# Side-chain requirements of a minibinder against McrB

An isoleucine on a β-strand of McrB, a subunit of a 5-methylcytosine-specific restriction enzyme from Enterobacteriaceae, lay at the heart of the site studied here. It offered a binder both a backbone to pair with and a hydrophobic side chain to cover.

Target sequence: MSKTESYCLEDALNDLFIPETTIETILKRLTIKKNIILQGPPGVGKTFVARRLAYLLTGEKAPQRVNMVQFHQSYSYEDFIQGYRPNGVGFRRKDGIFYNFCQQAKEQPEKKYIFIIDEINRANLSKVFGEVMMLMEHDKRGENWSVPLTYSENDEERFYVPENVYIIGLMNTADRSLAVVDYAYADDFLS

Starting minibinder, 63 residues: MKKVKLSDVSSSIRKFYRSFFQSSDLDVEVEVESDDDGSFIYDNPKANFVVIDLALILKRYKQ

Backbone model:
Amino acid sequence: MSKTESYCLEDALNDLFIPETTIETILKRLTIKKNIILQGPPGVGKTFVARRLAYLLTGEKAPQRVNMVQFHQSYSYEDFIQGYRPNGVGFRRKDGIFYNFCQQAKEQPEKKYIFIIDEINRANLSKVFGEVMMLMEHDKRGENWSVPLTYSENDEERFYVPENVYIIGLMNTADRSLAVVDYAYADDFLS
Amino acid sequence: MKKVKLSDVSSSIRKFYRSFFQSSDLDVEVEVESDDDGSFIYDNPKANFVVIDLALILKRYKQ
């Protein structure tokens, strides 16, 4: 039945080359606040770290409960939450990738679902999330905070971010530039 | 865990907070986790995200 391999702290220590206390501190903040940003230069391994933190948080290598998208400056609320799309005869409402991810998480509330957003600073976050921006706050999760969305058909069609959804954003450091090599920044490049 | 003003953190962290949260309030205090080499976790109570400086963390480990 289960096709997933367990993933514990020892596995993370072997994979990440990050001190144990540092991993534990990051995991604690992610567990409590539910939303983190990993920032650093390109090529430092942000995606790899994010996936391993996700597996550690859920306790297993469960790729079906870890989703990843990449933001860009044209990324929209309609891509992310909801929008209307042509269907040959007219328009129909289509649920976005984060909306569907939240619906999946509601079906298994005892399991943790992790949504990774690569290049999270490439889009205007408040425009992409819209009214969900407030709902993702760690203390505004769950049905008691549910609201109708922009494209809801009535006031009873409501949305909330489940308690078991965690968000990891990835951001490249916009230092002086990638053309300006910093010894601290370029250590991976020169080693 | 320490508290420092947002005005005293690195410019990349300030730029992130300004652009993502559309906040110009630099007097807000953020909670930081630090070691001998500097601060690597920033928790702003007015923000939806905790910020983690992965470059600082990974650079030290490779040394």
């Amino acid at each position: 039945m289960s096709k997933t391999e367990s993933y514990c702290l020892e596995d993370a220590l072997n994979d990440l080359f990050i001190p144990e206390t540092t991993i534990e501190t990051i995991l604690k903040r992610l567990t409590i606040k539910k939303n983190i940003i990993l920032q650093g230069p390109p090529g430092v391994g942000k995606t790899f770290v994010a996936r391993r933190l996700a597996y550690l948080l859920t306790g297993e290598k469960a790729p079906q409960r870890v989703n990843m998208v990449q933001f860009h400056q044209s990324y929209s609320y309609e891509d992310f939450i909801q929008g209307y799309r042509p269907n040959g005869v007219g328009f129909r409402r289509k649920d976005g990738i984060f909306y569907n991810f939240c619906q999946q998480a509601k079906e298994q509330p005892e399991k943790k679902y992790i949504f990774i957003i690569d290049e999270i600073n490439r889009a205007n976050l408040s425009k992409v999330f819209g009214e969900v921006m407030m709902l993702m706050e760690h203390d505004k999760r769950g049905e008691n905070w549910s609201v109708p969305l922009t494209y809801s058909e009535n006031d009873e069609e409501r949305f909330y971010v489940p308690e078991n959804v965690y968000i990891i954003g990835l951001m490249n450091t916009a230092d002086r530039s990638l053309a300006v090599v910093d010894y601290a920044y370029a250590d991976d490049f020169l080693s | 865990m320490k508290k420092v003003k947002l005005s005293d953190v690195s410019s990349s962290i300030r730029k992130f907070y300004r652009s993502f949260f559309q906040s110009s309030d630099l007097d807000v205090e953020v909670e930081v986790e630090s070691d001998d080499d500097g601060s690597f976790i920033y928790d702003n109570p007015k923000a939806n995200f905790v910020v983690i400086d992965l470059a600082l963390i990974l650079k030290r480990y490779k040394q």

All structures and judgements of binding below were computed, and none was measured in an experiment.

In the starting model, the binder's fourth strand paired with that isoleucine, McrB Ile37, and its neighbours Asn35 and Gln39. The binder's first helix met nearby hydrophobic residues, its second reached toward McrB Phe17 and Pro41, and its acidic side chains formed salt bridges with McrB Arg29 and Lys33. Each mutant was made from, and compared with, the best design so far, called the incumbent. Residues belong to the binder unless assigned to McrB or the target.

## 1. Arginine in place of Tyr61

Arginine in place of Tyr61 made no appreciable difference in silico. Either side chain rested against McrB Phe17 from the second helix, suggesting that arginine's long stem could stand in for the ring. Elsewhere, Glu31 lost its salt bridge to target Arg29. The starting design remained the incumbent.

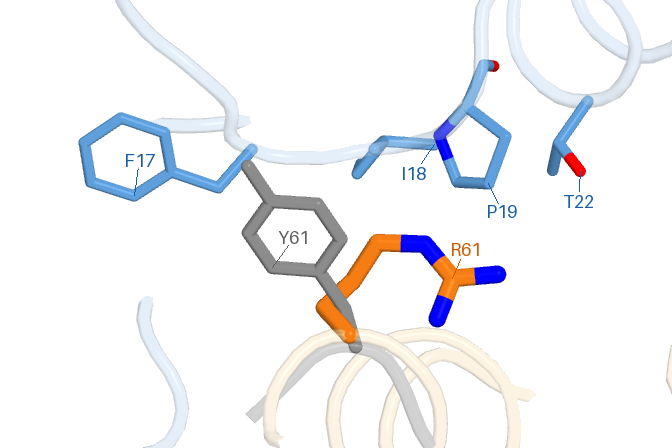
Arginine (orange) in place of Tyr61 (gray), with McrB Phe17, Ile18, Pro19 and Thr22 in blue. In every panel, a dashed line is a polar contact in that particular model; the description keeps to bonds found in a majority of the models.

## 2. Valine in place of Phe40

With valine in place of Phe40, on the third strand, the mutant outperformed the incumbent in silico and succeeded it. Phenylalanine had touched McrB Thr22, whereas valine met McrB Val181 in a shifted pose. Ser12 gained a hydrogen bond to target Gln39 and Asp37 reached target Pro19 and Thr21, while some contacts with target Thr25 and Arg29 disappeared. A smaller, β-branched residue suits a strand and may have let the binder settle more favourably.

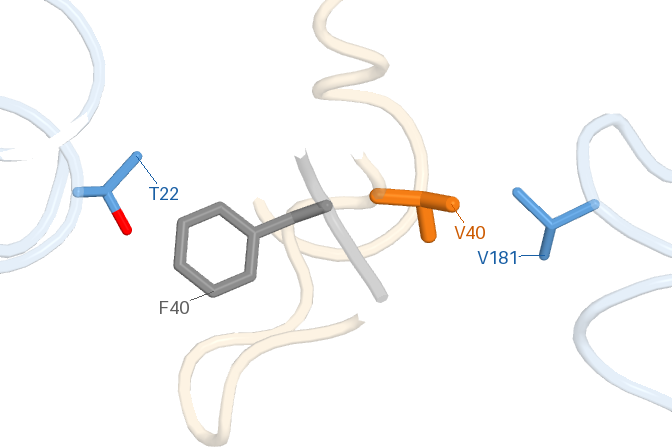
Valine in place of Phe40, with McrB Thr22 and Val181.

## 3. Threonine in place of Asp35

Threonine in place of Asp35 left predicted performance level. The aspartate, on the second strand, had only grazed McrB Thr22, and threonine found no lasting partner, so little seemed to be at stake. The swap was not kept.

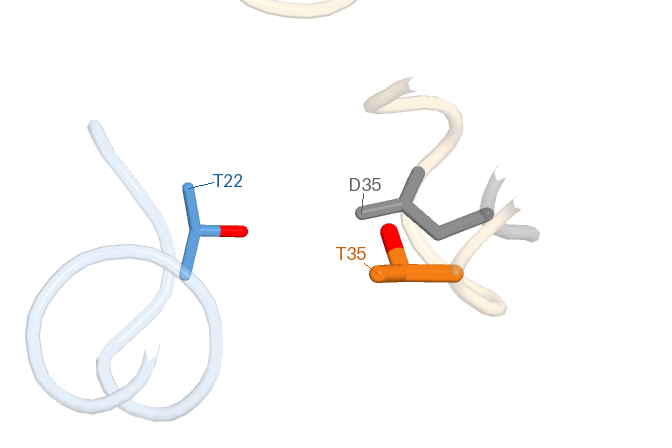
Threonine in place of Asp35, with McrB Thr22.

## 4. Leucine in place of Phe49

Leucine in place of Phe49 underperformed by a wide margin in silico. From the loop before the fourth strand, the ring had occupied a pocket formed by McrB Asn35, Ile36, Ile37, Ile120, Met136 and Ile167. Of these, leucine reached only Asn35 and Ile37. The pose moved, and neighbouring Asn48 exchanged its hold on target Asn35, Met133 and Met136 for a hydrogen bond to target His138. The pocket apparently needed the ring's size and shape as well as its hydrophobicity, and Phe49 was retained.

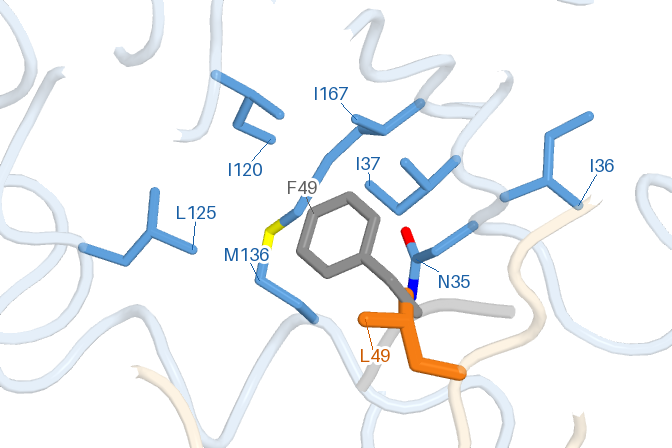
Leucine in place of Phe49, with McrB residues including Asn35, Ile37, Ile120, Met136 and Ile167.

## 5. Proline in place of Asn48 and arginine in place of Lys59

Proline in place of Asn48, together with arginine in place of Lys59, outperformed the incumbent in silico. Proline preserved the loop's backbone hydrogen bond to McrB Asn35 and its contact with McrB Met136, but gave up McrB Met133. On the second helix, arginine brushed target Pro41, where lysine had had no stable partner. Asn44 also gained a backbone hydrogen bond to target Lys33, and Val50 met target Ile36. Proline may have stiffened the loop in a useful shape, although the swaps were not separated. Both were carried forward.

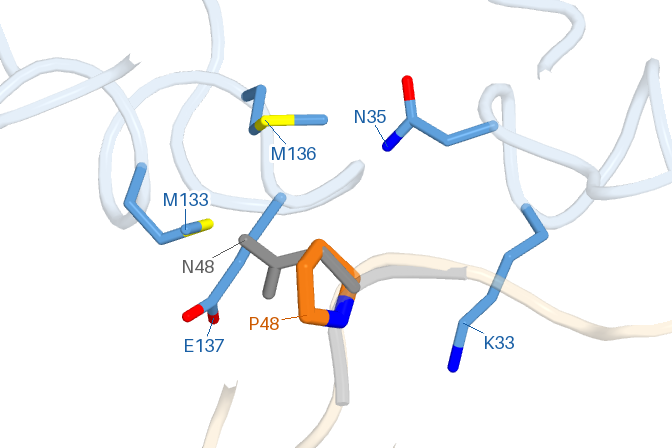
Proline in place of Asn48, with McrB Lys33, Asn35, Met133, Met136 and Glu137.

## 6. Proline in place of Ser10

The mutant with proline in place of Ser10 roughly matched the incumbent in silico and was set aside. This loop position lost its contact with McrB Ser177. New contacts from Asp35 to target Thr22 and from Ile41 to target Arg29 may have compensated.

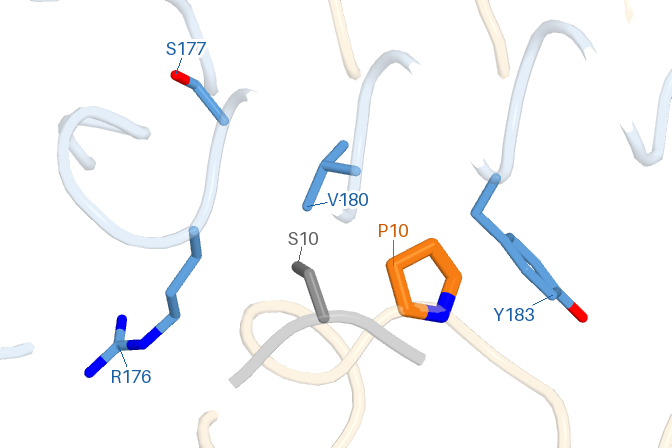
Proline in place of Ser10, with McrB Arg176, Ser177, Val180 and Tyr183.

## 7. Asparagine in place of Tyr42

Given asparagine in place of Tyr42, the binder underperformed severely in silico. Tyrosine had made only glancing contact with McrB Val181 and asparagine made none that persisted, which hardly explained the result. Because the pose shifted, the ring may have supported the binder's own fold from the third strand, where asparagine is also a poorer fit to the backbone geometry. Tyr42 stayed.

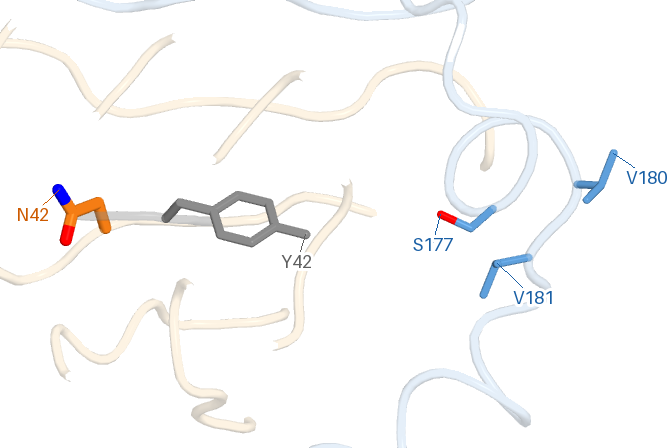
Asparagine in place of Tyr42, with McrB Ser177, Val180 and Val181.

## 8. Valine in place of Ile13

Valine in place of Ile13 performed on a par with the incumbent in silico. Both residues skimmed McrB Gln39 and Met171 from the first helix, so isoleucine's extra carbon probably contributed little. The incumbent stood.

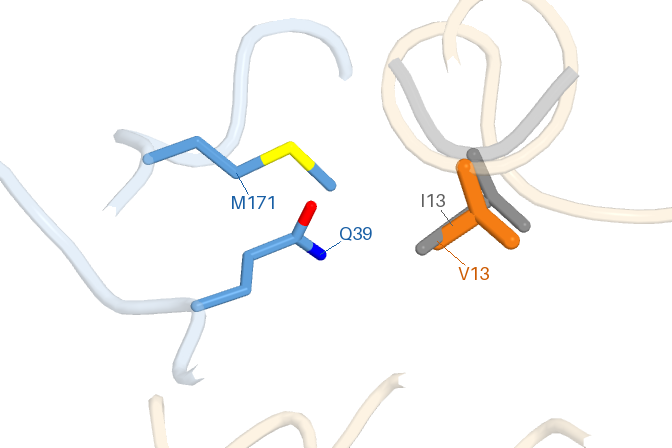
Valine in place of Ile13, with McrB Gln39 and Met171.

## 9. Valine in place of Ile13 and isoleucine in place of Val40

Combining valine in place of Ile13 with isoleucine in place of Val40 brought no clear computed change, and neither was adopted. Val13 still lightly touched McrB Gln39. Val40 no longer held a steady target contact in the incumbent, and isoleucine made none either. The earlier gain at this position therefore seemed to owe more to replacing phenylalanine than to touching McrB Val181.

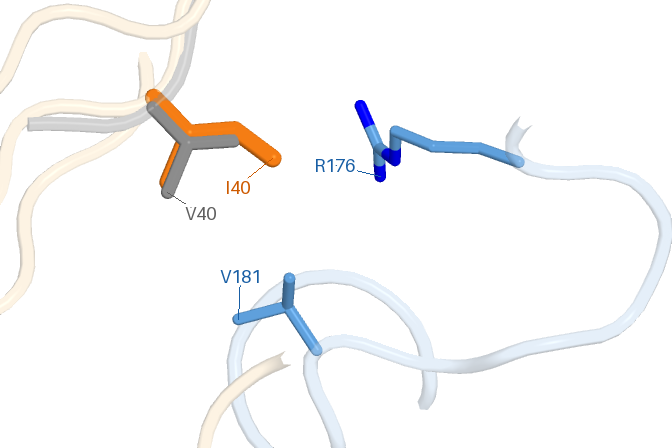
Isoleucine in place of Val40, with McrB Arg176 and Val181.

## 10. Alanine in place of Arg59 and lysine in place of Arg60

Alanine in place of Arg59 and lysine in place of Arg60 together produced a near tie in silico. The second helix lost faint contacts with McrB Pro41 and Pro19, respectively, which were apparently dispensable. Both arginines remained in the incumbent.

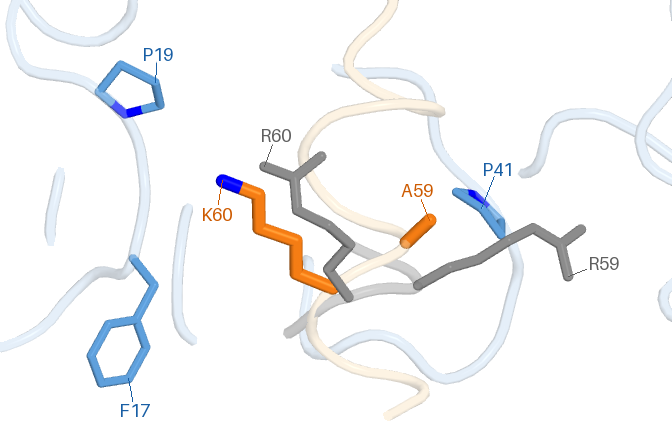
Alanine and lysine in place of Arg59 and Arg60, with McrB Phe17, Pro19 and Pro41.

## 11. Glutamate in place of Arg59

Glutamate in place of Arg59 neither outperformed nor underperformed in silico, and was not kept. It lay against McrB Pro41, which arginine had only brushed, while Asp35 gained a hydrogen bond to target Thr22 and Leu54 left target Leu38. Tolerance of both truncation and charge reversal hinted, without proving, that Pro48 had been the more useful swap in mutant 5.

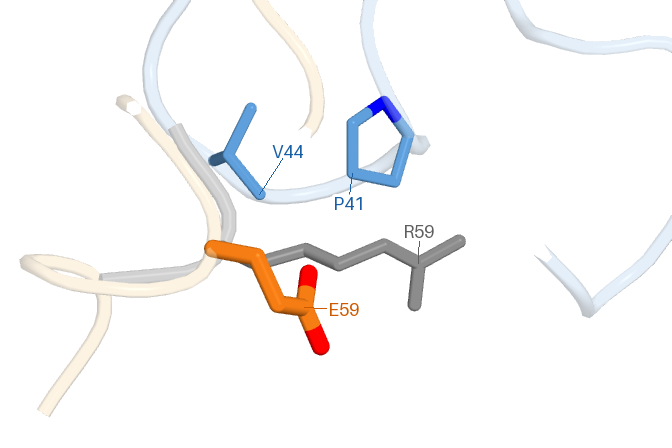
Glutamate in place of Arg59, with McrB Pro41 and Val44.

## 12. Lysine in place of Arg60

On its own, lysine in place of Arg60 left the prediction essentially unchanged. The position lost its marginal contact with McrB Pro19, which Tyr61 now met. The swap conserved the charge at what appeared to be a peripheral site, and the incumbent held.

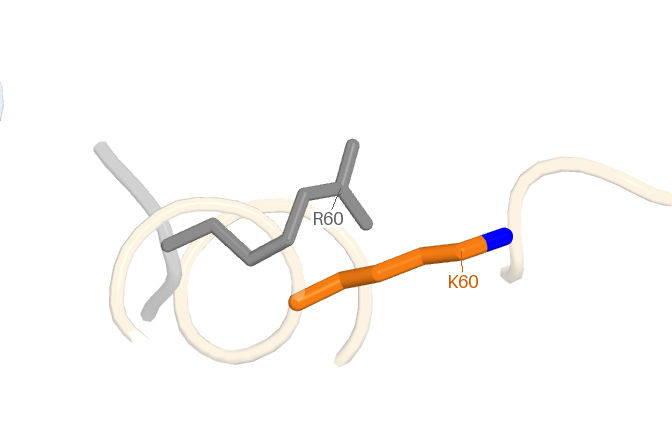
Lysine in place of Arg60, with the old binder laid onto the new pose and no McrB residue near enough to draw.

## 13. Glutamine in place of Ser19

Glutamine in place of Ser19 yielded a mutant that outperformed the incumbent in silico and took its place. Serine, on the first helix, had scarcely reached McrB Leu125 and Ser126, whereas glutamine settled against that leucine. Its additional methylene groups probably closed a gap, illustrating how a polar residue can supply nonpolar packing.

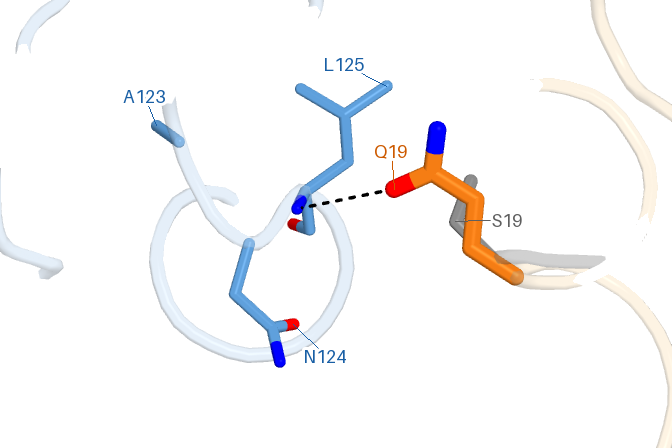
Glutamine in place of Ser19, with McrB Ala123, Asn124 and Leu125.

## 14. Alanine in place of Asp36

With alanine in place of Asp36, computed performance stayed much the same. Neither residue engaged McrB consistently from this loop, so the charge seemed unimportant to the interface. The swap was dropped.

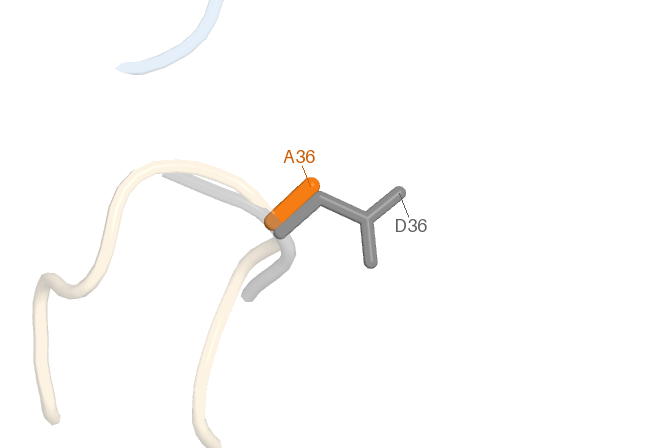
Alanine in place of Asp36, with no McrB residue near enough to draw.

## 15. Arginine in place of Gln19 and phenylalanine in place of Asp43

The mutant carrying arginine in place of Gln19 and phenylalanine in place of Asp43 underperformed in silico and was rejected. Arginine left McrB Leu125 for McrB Asn121, hydrogen bonding to its backbone. On the third strand, Asp43 had formed salt bridges with target Arg29 and Lys33, but phenylalanine merely grazed that lysine. Asp37, Asn44 and Val50 also lost contacts with target Thr22, Lys33 and Ile36, respectively. Loss of charge pairing was a plausible cause, but neither swap was tested alone.

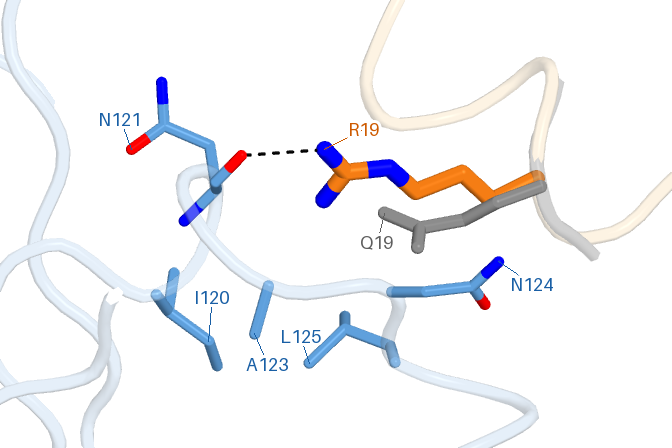
Arginine in place of Gln19, with McrB Ile120, Asn121, Ala123, Asn124 and Leu125.

## The resulting design and what McrB favoured

Mutant 13 was the best design overall and far outperformed the start in silico. It carried Gln19, Val40, Pro48 and Arg59, and its interface was predicted with confidence.

Final sequence: MKKVKLSDVSSSIRKFYRQFFQSSDLDVEVEVESDDDGSVIYDNPKAPFVVIDLALILRRYKQ

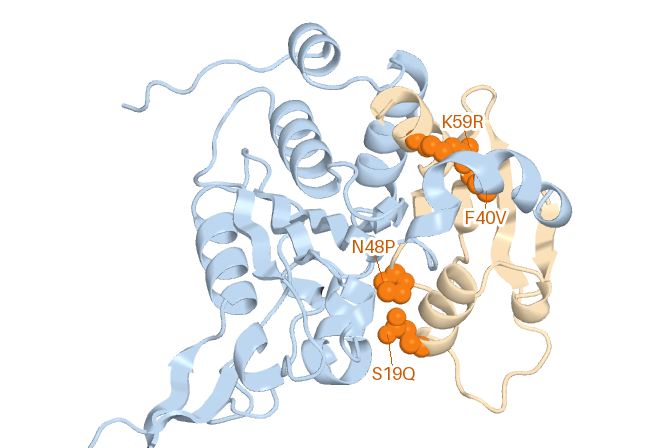
The final complex, with McrB in pale blue, the binder in pale orange and side chains that differ from the start as orange spheres.

The predictions favoured a binder that paired its backbone with McrB Asn35, Ile37 and Gln39, here through Val50, Ile52 and Leu54, and covered McrB Leu125 with Phe16 and Phe20. These binder positions were never varied, so their importance was inferred from the models alone.

Among the positions tested, the predictions favoured a pocket-filling aromatic ring at 49, tyrosine at 42, a β-branched residue at 40 and a side chain able to lie against McrB Leu125 at 19. Proline at 48 and an acid at 43, facing McrB Arg29 and Lys33, were supported only by paired swaps. Positions 10, 13, 35, 36, 60 and 61 tolerated the changes tried, as did 59, although Arg59 reached McrB Ala179 and Val180 in the final model. The changes to avoid, by these predictions, were shrinking Phe49 to leucine, replacing Tyr42 with asparagine despite its slight contact with the target, and combining arginine at 19 with phenylalanine at 43.